# Designing an antibody Fv against a putative esterase

The target is a putative esterase from Gammaproteobacteria, and its sequence may represent just one domain.

Target sequence: MDQRLEQVIAHPLHQHLGIETIESESGKARLSIVVGDNVINPAGVFHGGVLYLLCDVCAYAGLLSQLGAHTEAVTHDIHVSVMRGARAGEVVVFESNPVRVGRRIAFIDVSARVDERLIASARVTKTLLDA

The site spans strands and adjoining loops, mixing charged side chains with small hydrophobic patches. The binder is an antibody Fv, with VH and VL each numbered sequentially along the chain shown.

Starting design: VH: EVQLQQSGPELVKPGASVKMSCKASGYTSDNGDMHWVKQKPGQGLEWIGYINTDNGFLKYNEKFKGKATLTSDKSSSTAYMELSSLTSEDSAVYYCARGRTMKYWGQGTLVTVSA VL: DIVMTQSPATLSVTPGDRVSLSCRASQSIRIRLHWYRQKSHESPRLLIKYTSTLLSGIPSRFSGSGSGSDFTLSINSVEPEDVGVYYCQNGLLIPHTFGSGTKLEIK

In silico complex, binder last:
């Protein structure tokens, strides 16, 4: 496992959110979370801001499996379309797929689902920086 | 409902390879996870791995790396598993199962490795 | 690898009995525990997902409980058609190992 991925998994914010697993392979990732009371919004559904953050985390986790050890990635932009909510106790799975990984910029699609129900779709753009 | 049709039984010699198929049909709105499971006669279930037939995301049980190779063809909704360097320990029924929680199961493919 | 330990190995019961099947994971799998039943000469069938969620078409006499590393499948009044081997599965951690199974028999 890439040490940067271990750092993502161990990060205090990500632990607080209750991420269960992050798996990464060939530029793709799968990230799962159970919607706990700590991640619902005032209306009692899965917090949109947490959803946006997890799209970004999932995209980064996937990119790490293709990223050279001395190349850093920072988020240029995120576009998220939220189509449905998720309720407390539901399991949300994020899946990232690279669309294009160039020399200086990467484009990554992310989906979020409860079982087969699509709740959100995102495009994440990462700027690639040589260390 | 999703239906999974697996390829027919195989009688093969030690050292050979076999490639079996699992074709999905029917309405599906699930993710495309296709799991493979081994069951030796009179024994329990062993998880081999899965492949997502939509995007190719792939994970193996380490025990089966080098033994099993999972592939898929999205256009035909078919997943494949190839077993290499067969021994008598590979004689089993092999199931495919679809869904994140393995809701849909194929009928199984019997592989018999005989000298 | 996570080890899933099921007990008992065999349960012989009379129709109408209440039974409990135990499954223990060697480390926490939170709620990501699934239960299957395999009848003789058939493919496994998913009964319960995520510890306690019954699949459509599964009789209400089946229930699941537990969390973390200790899980139970209960049948509150066993019917003859409930015979088979019951497997639990770790749905959280790769590899997604199965337990060794509990065979349910009618006396």
């Amino acid at each position: 496992m890439d040490q940067r991925l271990e750092q993502v998994i161990a990060h205090p914010l990500h632990q607080h959110l209750g991420i269960e697993t992050i798996e990464s392979e060939s530029g793709k990732a799968r990230l799962s979370i159970v919607v706990g009371d700590n991640v619902i919004n005032p209306a009692g559904v899965f917090h949109g801001g947490v959803l946006y953050l997890l799209c970004d985390v999932c995209a980064y986790a996937g990119l790490l499996s293709q990223l050279g050890a001395h190349t850093e990635a920072v988020t240029h932009d995120i576009h998220v379309s939220v189509m449905r909510g998720a309720r407390a106790g539901e399991v949300v799975v994020f899946e990232s797929n690279p669309v294009r990984v160039g020399r200086r910029i990467a484009f990554i699609d992310v989906s979020a689902r409860v079982d087969e129900r699509l709740i959100a779709s995102a495009r994440v753009t990462k700027t690639l920086l040589d260390a | 409902e999703v239906q999974l049709q697996q390829s027919g039984p195989e009688l093969v010699k030690p050292g050979a390879s076999v490639k079996m198929s699992c074709k999905a049909s029917g309405y599906t709105s699930d993710n495309g996870d296709m799991h493979w499971v081994k069951q030796k006669p009179g024994q329990g279930l062993e998880w081999i791995g899965y492949i997502n037939t939509d995007n190719g995301f792939l994970k193996y049980n380490e025990k089966f790396k080098g033994k099993a190779t999972l592939t898929s063809d999205k256009s035909s909704s078919t997943a494949y598993m190839e077993l290499s360097s067969l021994t008598s320990e590979d004689s089993a029924v092999y199931y495919c199962a679809r869904g994140r929680t393995m809701k849909y199961w194929g009928q199984g493919t019997l592989v018999t490795v005989s000298a | 690898d996570i080890v899933m330990t099921q007990s008992p190995a065999t349960l012989s019961v009379t129709p109408g009995d209440r039974v409990s099947l135990s499954c223990r994971a060697s480390q926490s799998i939170r709620i990501r525990l699934h239960w299957y039943r395999q009848k003789s000469h058939e493919s496994p069938r998913l009964l319960i997902k995520y510890t306690s969620t019954l699949l459509s078409g599964i009789p209400s006499r089946f229930s699941g409980s537990g969390s973390g590393s200790d899980f139970t499948l209960s049948i509150n009044s066993v019917e003859p058609e409930d015979v088979g081997v019951y497997y639990c599965q770790n749905g959280l951690l790769i590899p997604h190992t199965f337990g060794s199974g509990t065979k349910l028999e009618i006396k």

All structures and binding changes here are computed predictions, not laboratory observations. Each candidate is built on the best design so far and compared with it.

## Candidate 1

Problem: What does VL I94→T do in CDR-L3?

Solution: It is expected to reduce affinity and is dropped. Isoleucine only grazes target E23, yet with the smaller, more polar threonine the complex cannot be modelled reliably. So faint a contact does not explain the loss.

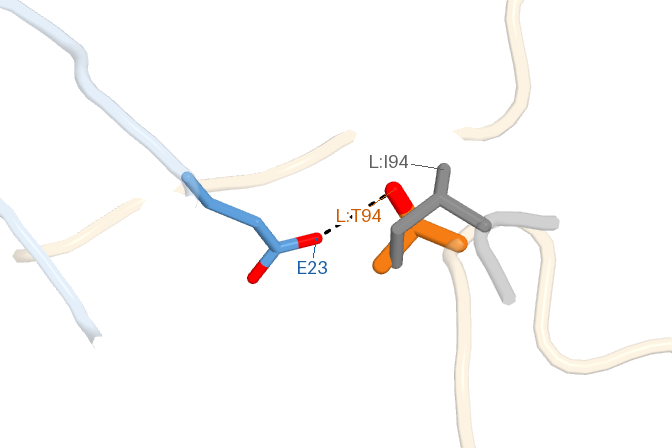
VL I94→T beside target E23, with the old side chain gray, the new one orange and target residues blue. Here and below, any dashes link polar atoms that lie close in one sampled model; a bond that most other predictions lack is treated as absent in the text.

## Candidate 2

Problem: How does VH N52→H fare in CDR-H2?

Solution: It underperforms in silico and is set aside. Asparagine lies just within reach of target R30 and E95. Histidine leaves the binding arrangement uncertain, perhaps because its ring is harder to accommodate there.

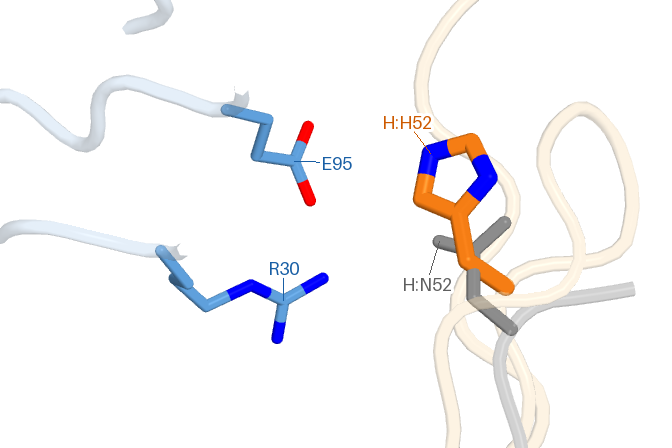
VH N52→H with target R30 and E95.

## Candidate 3

Problem: What follows from VL R30→K in CDR-L1?

Solution: The edit is predicted to be neutral and is not adopted. Lysine keeps the positive charge and still rests against target E20, but loses arginine's hydrogen bond to the backbone of target G18. That bond appears dispensable.

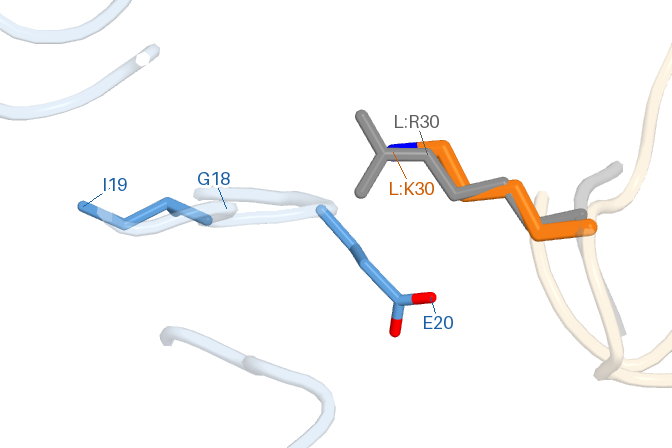
VL R30→K with target G18, I19 and E20.

## Candidate 4

Problem: What is the effect of VL L92→Y in CDR-L3?

Solution: It is predicted to be strongly deleterious, so leucine stays. Leucine nestles against target E20 and T21, while the tyrosine variant has no dependable placement. A long, rigid aromatic side chain may not fit this loop surface.

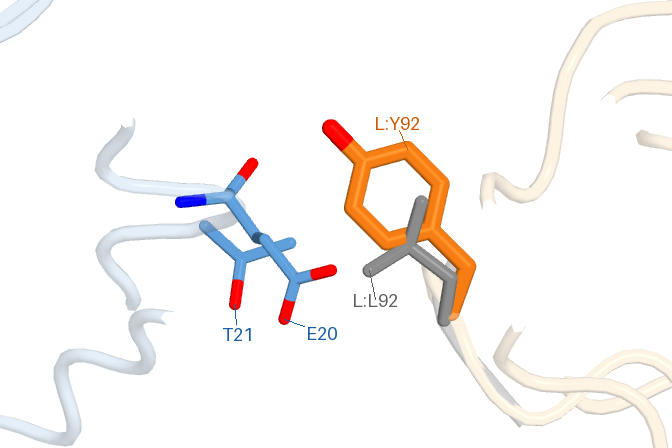
VL L92→Y near target E20 and T21, superimposed on the earlier design's pose.

## Candidate 5

Problem: What happens with VH F57→L / VL I31→R, in CDR-H2 and CDR-L1?

Solution: Affinity is expected to fall sharply, and both edits are discarded. VH F57 lies across target E23, E25, K28 and A29, and VL I31 meets target V34. The variant cannot be positioned with confidence. Removing a broad ring or putting a charge beside valine could each be costly, but the pair does not separate them.

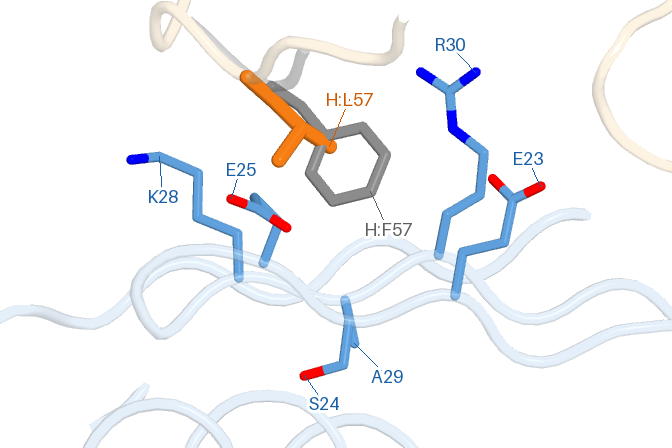
VH F57→L overlaid on the earlier design's pose, with target E23, S24, E25, K28, A29 and R30.

## Candidate 6

Problem: How does VH S29→N / VL Y50→N / VL I94→Y fare, across CDR-H1, CDR-L2 and CDR-L3?

Solution: The combination performs about equally in silico and is not kept. VH position 29 loses its faint touch on target E116, and VL N50 only skims target V91, which tyrosine covered. VL Y94 meets target E23 more fully than isoleucine did.

Elsewhere, VH K59 gains a salt bridge to target E23, and VL R32 leans on target E20 but loses its hydrogen bond to target S32. Gains and losses may cancel.

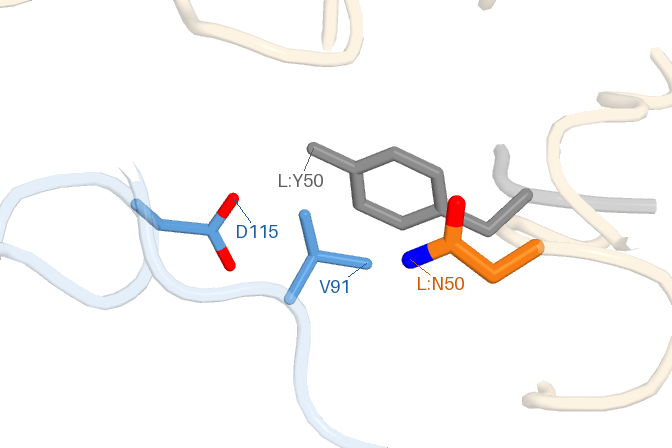
VL Y50→N with target V91 and D115.

## Candidate 7

Problem: What does VH F57→Y do in CDR-H2?

Solution: It underperforms badly in silico and is rejected. Tyrosine adds only a hydroxyl to the ring that covers target E23, E25, K28 and A29, yet no reliable complex emerges. The hydroxyl may lack room or a suitable partner.

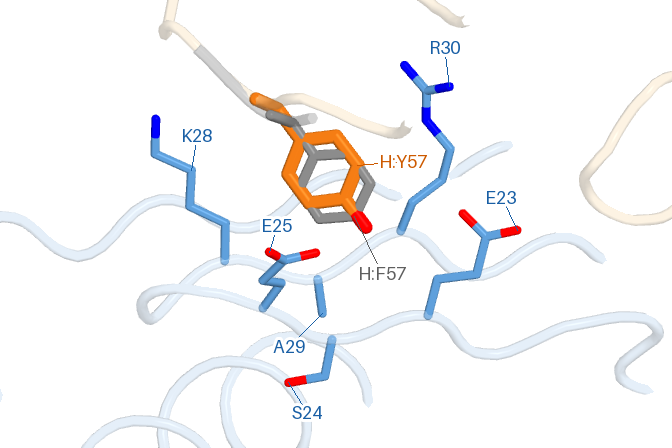
VH F57→Y with target E23, S24, E25, K28, A29 and R30.

## Candidate 8

Problem: What follows from VH D54→G in CDR-H2?

Solution: The edit is expected to enhance affinity and joins the best design so far. Neither residue holds a stable contact with the target, so any explanation is indirect. Glycine may ease the loop's turn, or removing a negative charge may suit this glutamate-rich site.

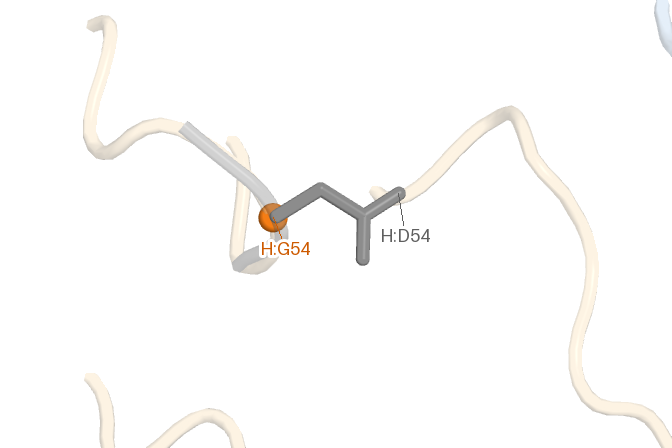
VH D54→G, with no target residue near enough to draw.

## Candidate 9

Problem: What is the effect of VL R32→Y in CDR-L1?

Solution: A large drop in affinity is predicted, so arginine stays. It forms a salt bridge with target E20, hydrogen-bonds to target S32 and lies against target V91. Tyrosine cannot supply the charge, and the variant's placement is uncertain.

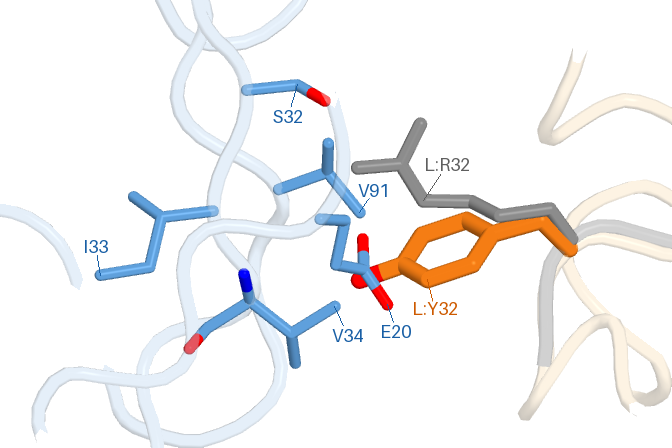
VL R32→Y superimposed on the earlier design's pose, with target E20, S32, I33, V34 and V91.

## Candidate 10

Problem: What happens with VL R32→Y / VL I94→S, in CDR-L1 and CDR-L3?

Solution: The pair is predicted to be strongly deleterious and is dropped. It gives up the arginine that engages target E20 and S32 and the isoleucine that brushes target E23, and yields no trustworthy complex. VL R32→Y alone already brings a large predicted loss, so serine offers no evident rescue.

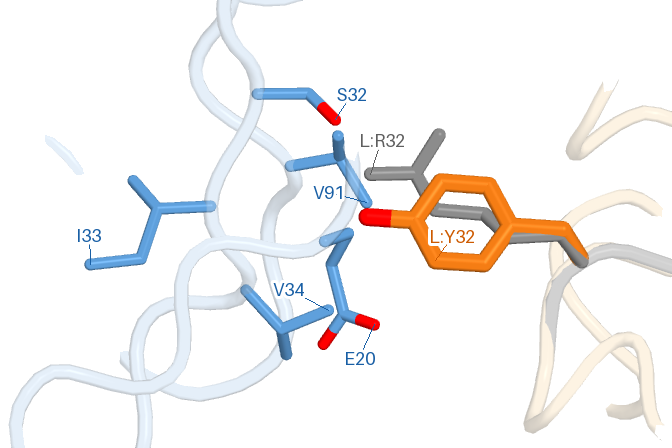
VL R32→Y with target E20, S32, I33, V34 and V91.

## Candidate 11

Problem: How does VH F57→I fare in CDR-H2?

Solution: It is expected to reduce affinity greatly and is not kept. Phenylalanine now covers target E23, E25, K28 and R30, whereas isoleucine leaves the docking unresolved. Taken with the leucine and tyrosine variants, this suggests a need for phenylalanine's particular shape, beyond hydrophobicity or aromaticity alone.

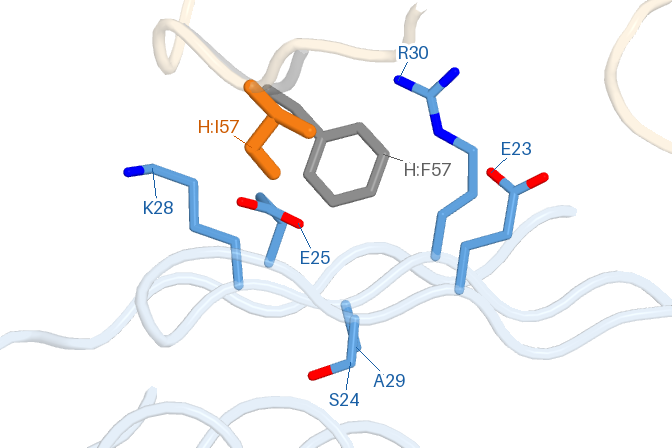
VH F57→I overlaid on the earlier design's pose, with target E23, S24, E25, K28, A29 and R30.

## Candidate 12

Problem: What does VH L58→I do in CDR-H2?

Solution: It underperforms in silico, and leucine remains. Both residues only graze target E25, so the contacts do not account for the difference. Branching closer to the backbone might disturb neighbouring VH F57 and K59.

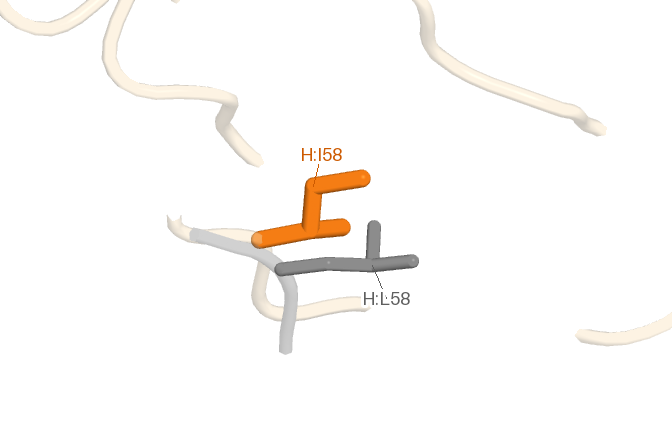
VH L58→I, with no target residue close enough to show.

## Candidate 13

Problem: What follows from VH M34→D / VH R100→Y, in CDR-H1 and CDR-H3?

Solution: The pair is predicted to be strongly beneficial, and both edits carry forward. VH position 34 has no lasting target contact before or after. VH R100 touches target V93, forms a salt bridge with target E95 and hydrogen-bonds to the backbone of target D115, but sits near the like charge of target R30.

VH Y100 instead lies against target R30, V93 and E116, hydrogen-bonds to target E95 and makes a backbone hydrogen bond with target E116. Meanwhile, VH N55 stops resting on target K28, and VH F57 on target R30. Trading repulsion for close packing is a plausible cause of the gain, though neither edit is tested alone.

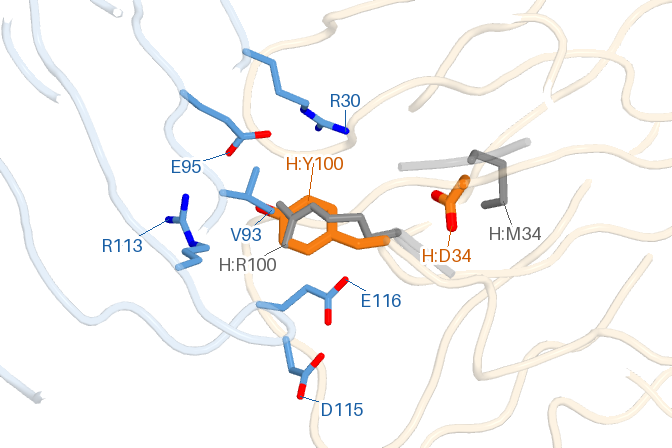
VH M34→D / VH R100→Y with target R30, V93, E95, R113, D115 and E116.

## Candidate 14

Problem: What is the effect of VL R32→L in CDR-L1?

Solution: Affinity is expected to decline, and the edit is discarded. Leucine touches target E20 but cannot reproduce the salt bridge to it or the hydrogen bond to target S32. VH Y50 also loses its hydrogen bond to target E23. As with tyrosine, bulk seems a poor substitute for arginine's charge and hydrogen-bond donors.

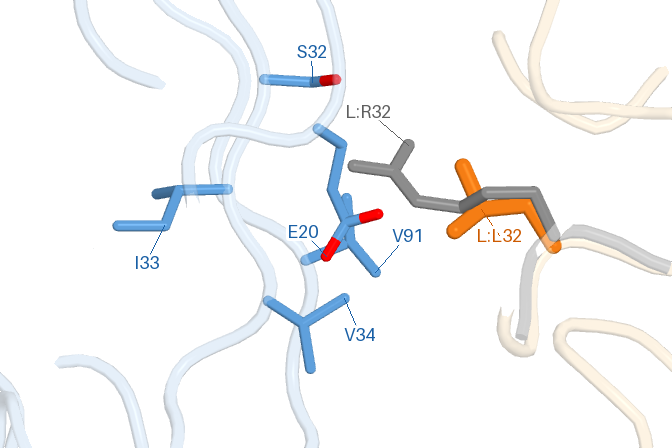
VL R32→L with target E20, S32, I33, V34 and V91.

## Candidate 15

Problem: How does VH S29→R fare in CDR-H1?

Solution: It is predicted to be neutral, so serine stays. Serine just reaches target E116, while arginine lies along target E116 and R117 without forming a salt bridge. Extra contact need not improve a design.

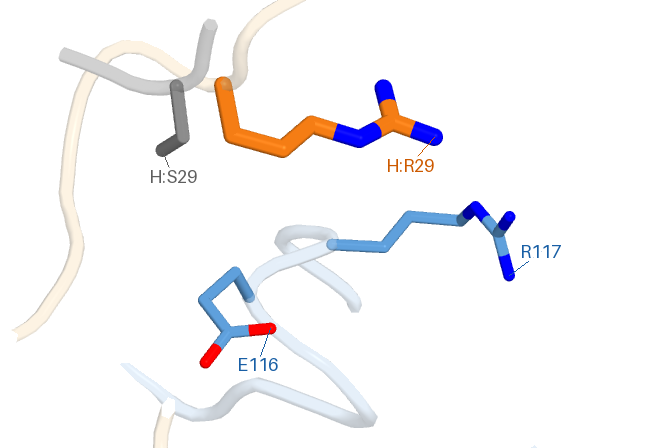
VH S29→R with target E116 and R117.

## Candidate 16

Problem: What happens with VH G32→A / VH G56→L / VL H96→Y, across CDR-H1, CDR-H2 and CDR-L3?

Solution: The combination outperforms the best design so far in silico and is kept. VH positions 32 and 56 lose faint contacts with target E116 and K28, respectively. VL Y96 brushes target E23, where histidine had no stable contact, and VH Y50 loses its hydrogen bond to target R30. These changes do not explain the gain. Replacing glycines might steady the loops, but no edit can be singled out.

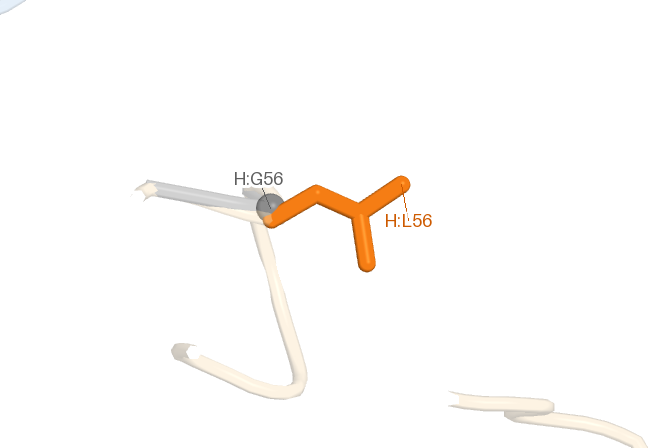
VH G56→L, with no target residue near enough to draw.

## What this target wants from a binder

Candidate 16 is the best overall, carrying VH G32→A / M34→D / D54→G / G56→L / R100→Y and VL H96→Y. It far outperforms the start in silico, with a confidently modelled interface.

Final design: VH: EVQLQQSGPELVKPGASVKMSCKASGYTSDNADDHWVKQKPGQGLEWIGYINTGNLFLKYNEKFKGKATLTSDKSSSTAYMELSSLTSEDSAVYYCARGYTMKYWGQGTLVTVSA VL: DIVMTQSPATLSVTPGDRVSLSCRASQSIRIRLHWYRQKSHESPRLLIKYTSTLLSGIPSRFSGSGSGSDFTLSINSVEPEDVGVYYCQNGLLIPYTFGSGTKLEIK

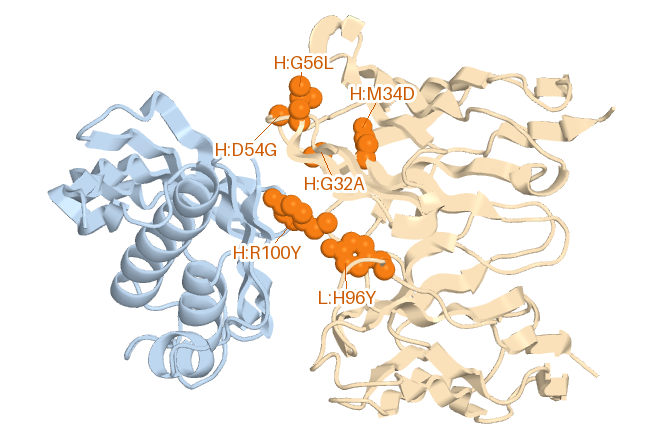
The whole final complex, with the target pale blue, the binder pale orange and side chains that differ from the start as orange spheres.

The predictions favor phenylalanine at VH 57, spread over target E23, E25, K28 and R30. They favor arginine at VL 32 to engage target E20 and S32, and leucine over tyrosine at VL 92 beside target E20. At VH 100 they favor tyrosine, tested only together with VH D34, which lies against target R30 and V93 while hydrogen-bonding to target E95.

Around these, modelled salt bridges join VH D33 to target R30, VH K59 to target E25, VL K49 to target D115 and VL R30 to target E20, although lysine serves about equally at VL 30. VH N31, Y50 and N55 hydrogen-bond to target E95, E23 and N97, respectively. VL I31 and Y50 cover target V34 and V91. These supporting positions are mostly untested on their own.

The predictions argue against replacing VH F57 even with close relatives, removing the charge at VL 32 and, more tentatively, placing a positive charge near target R30. Positions with little direct contact also matter: the predictions favor glycine over aspartate at VH 54, and disfavor histidine at VH 52, isoleucine at VH 58 and threonine at VL 94.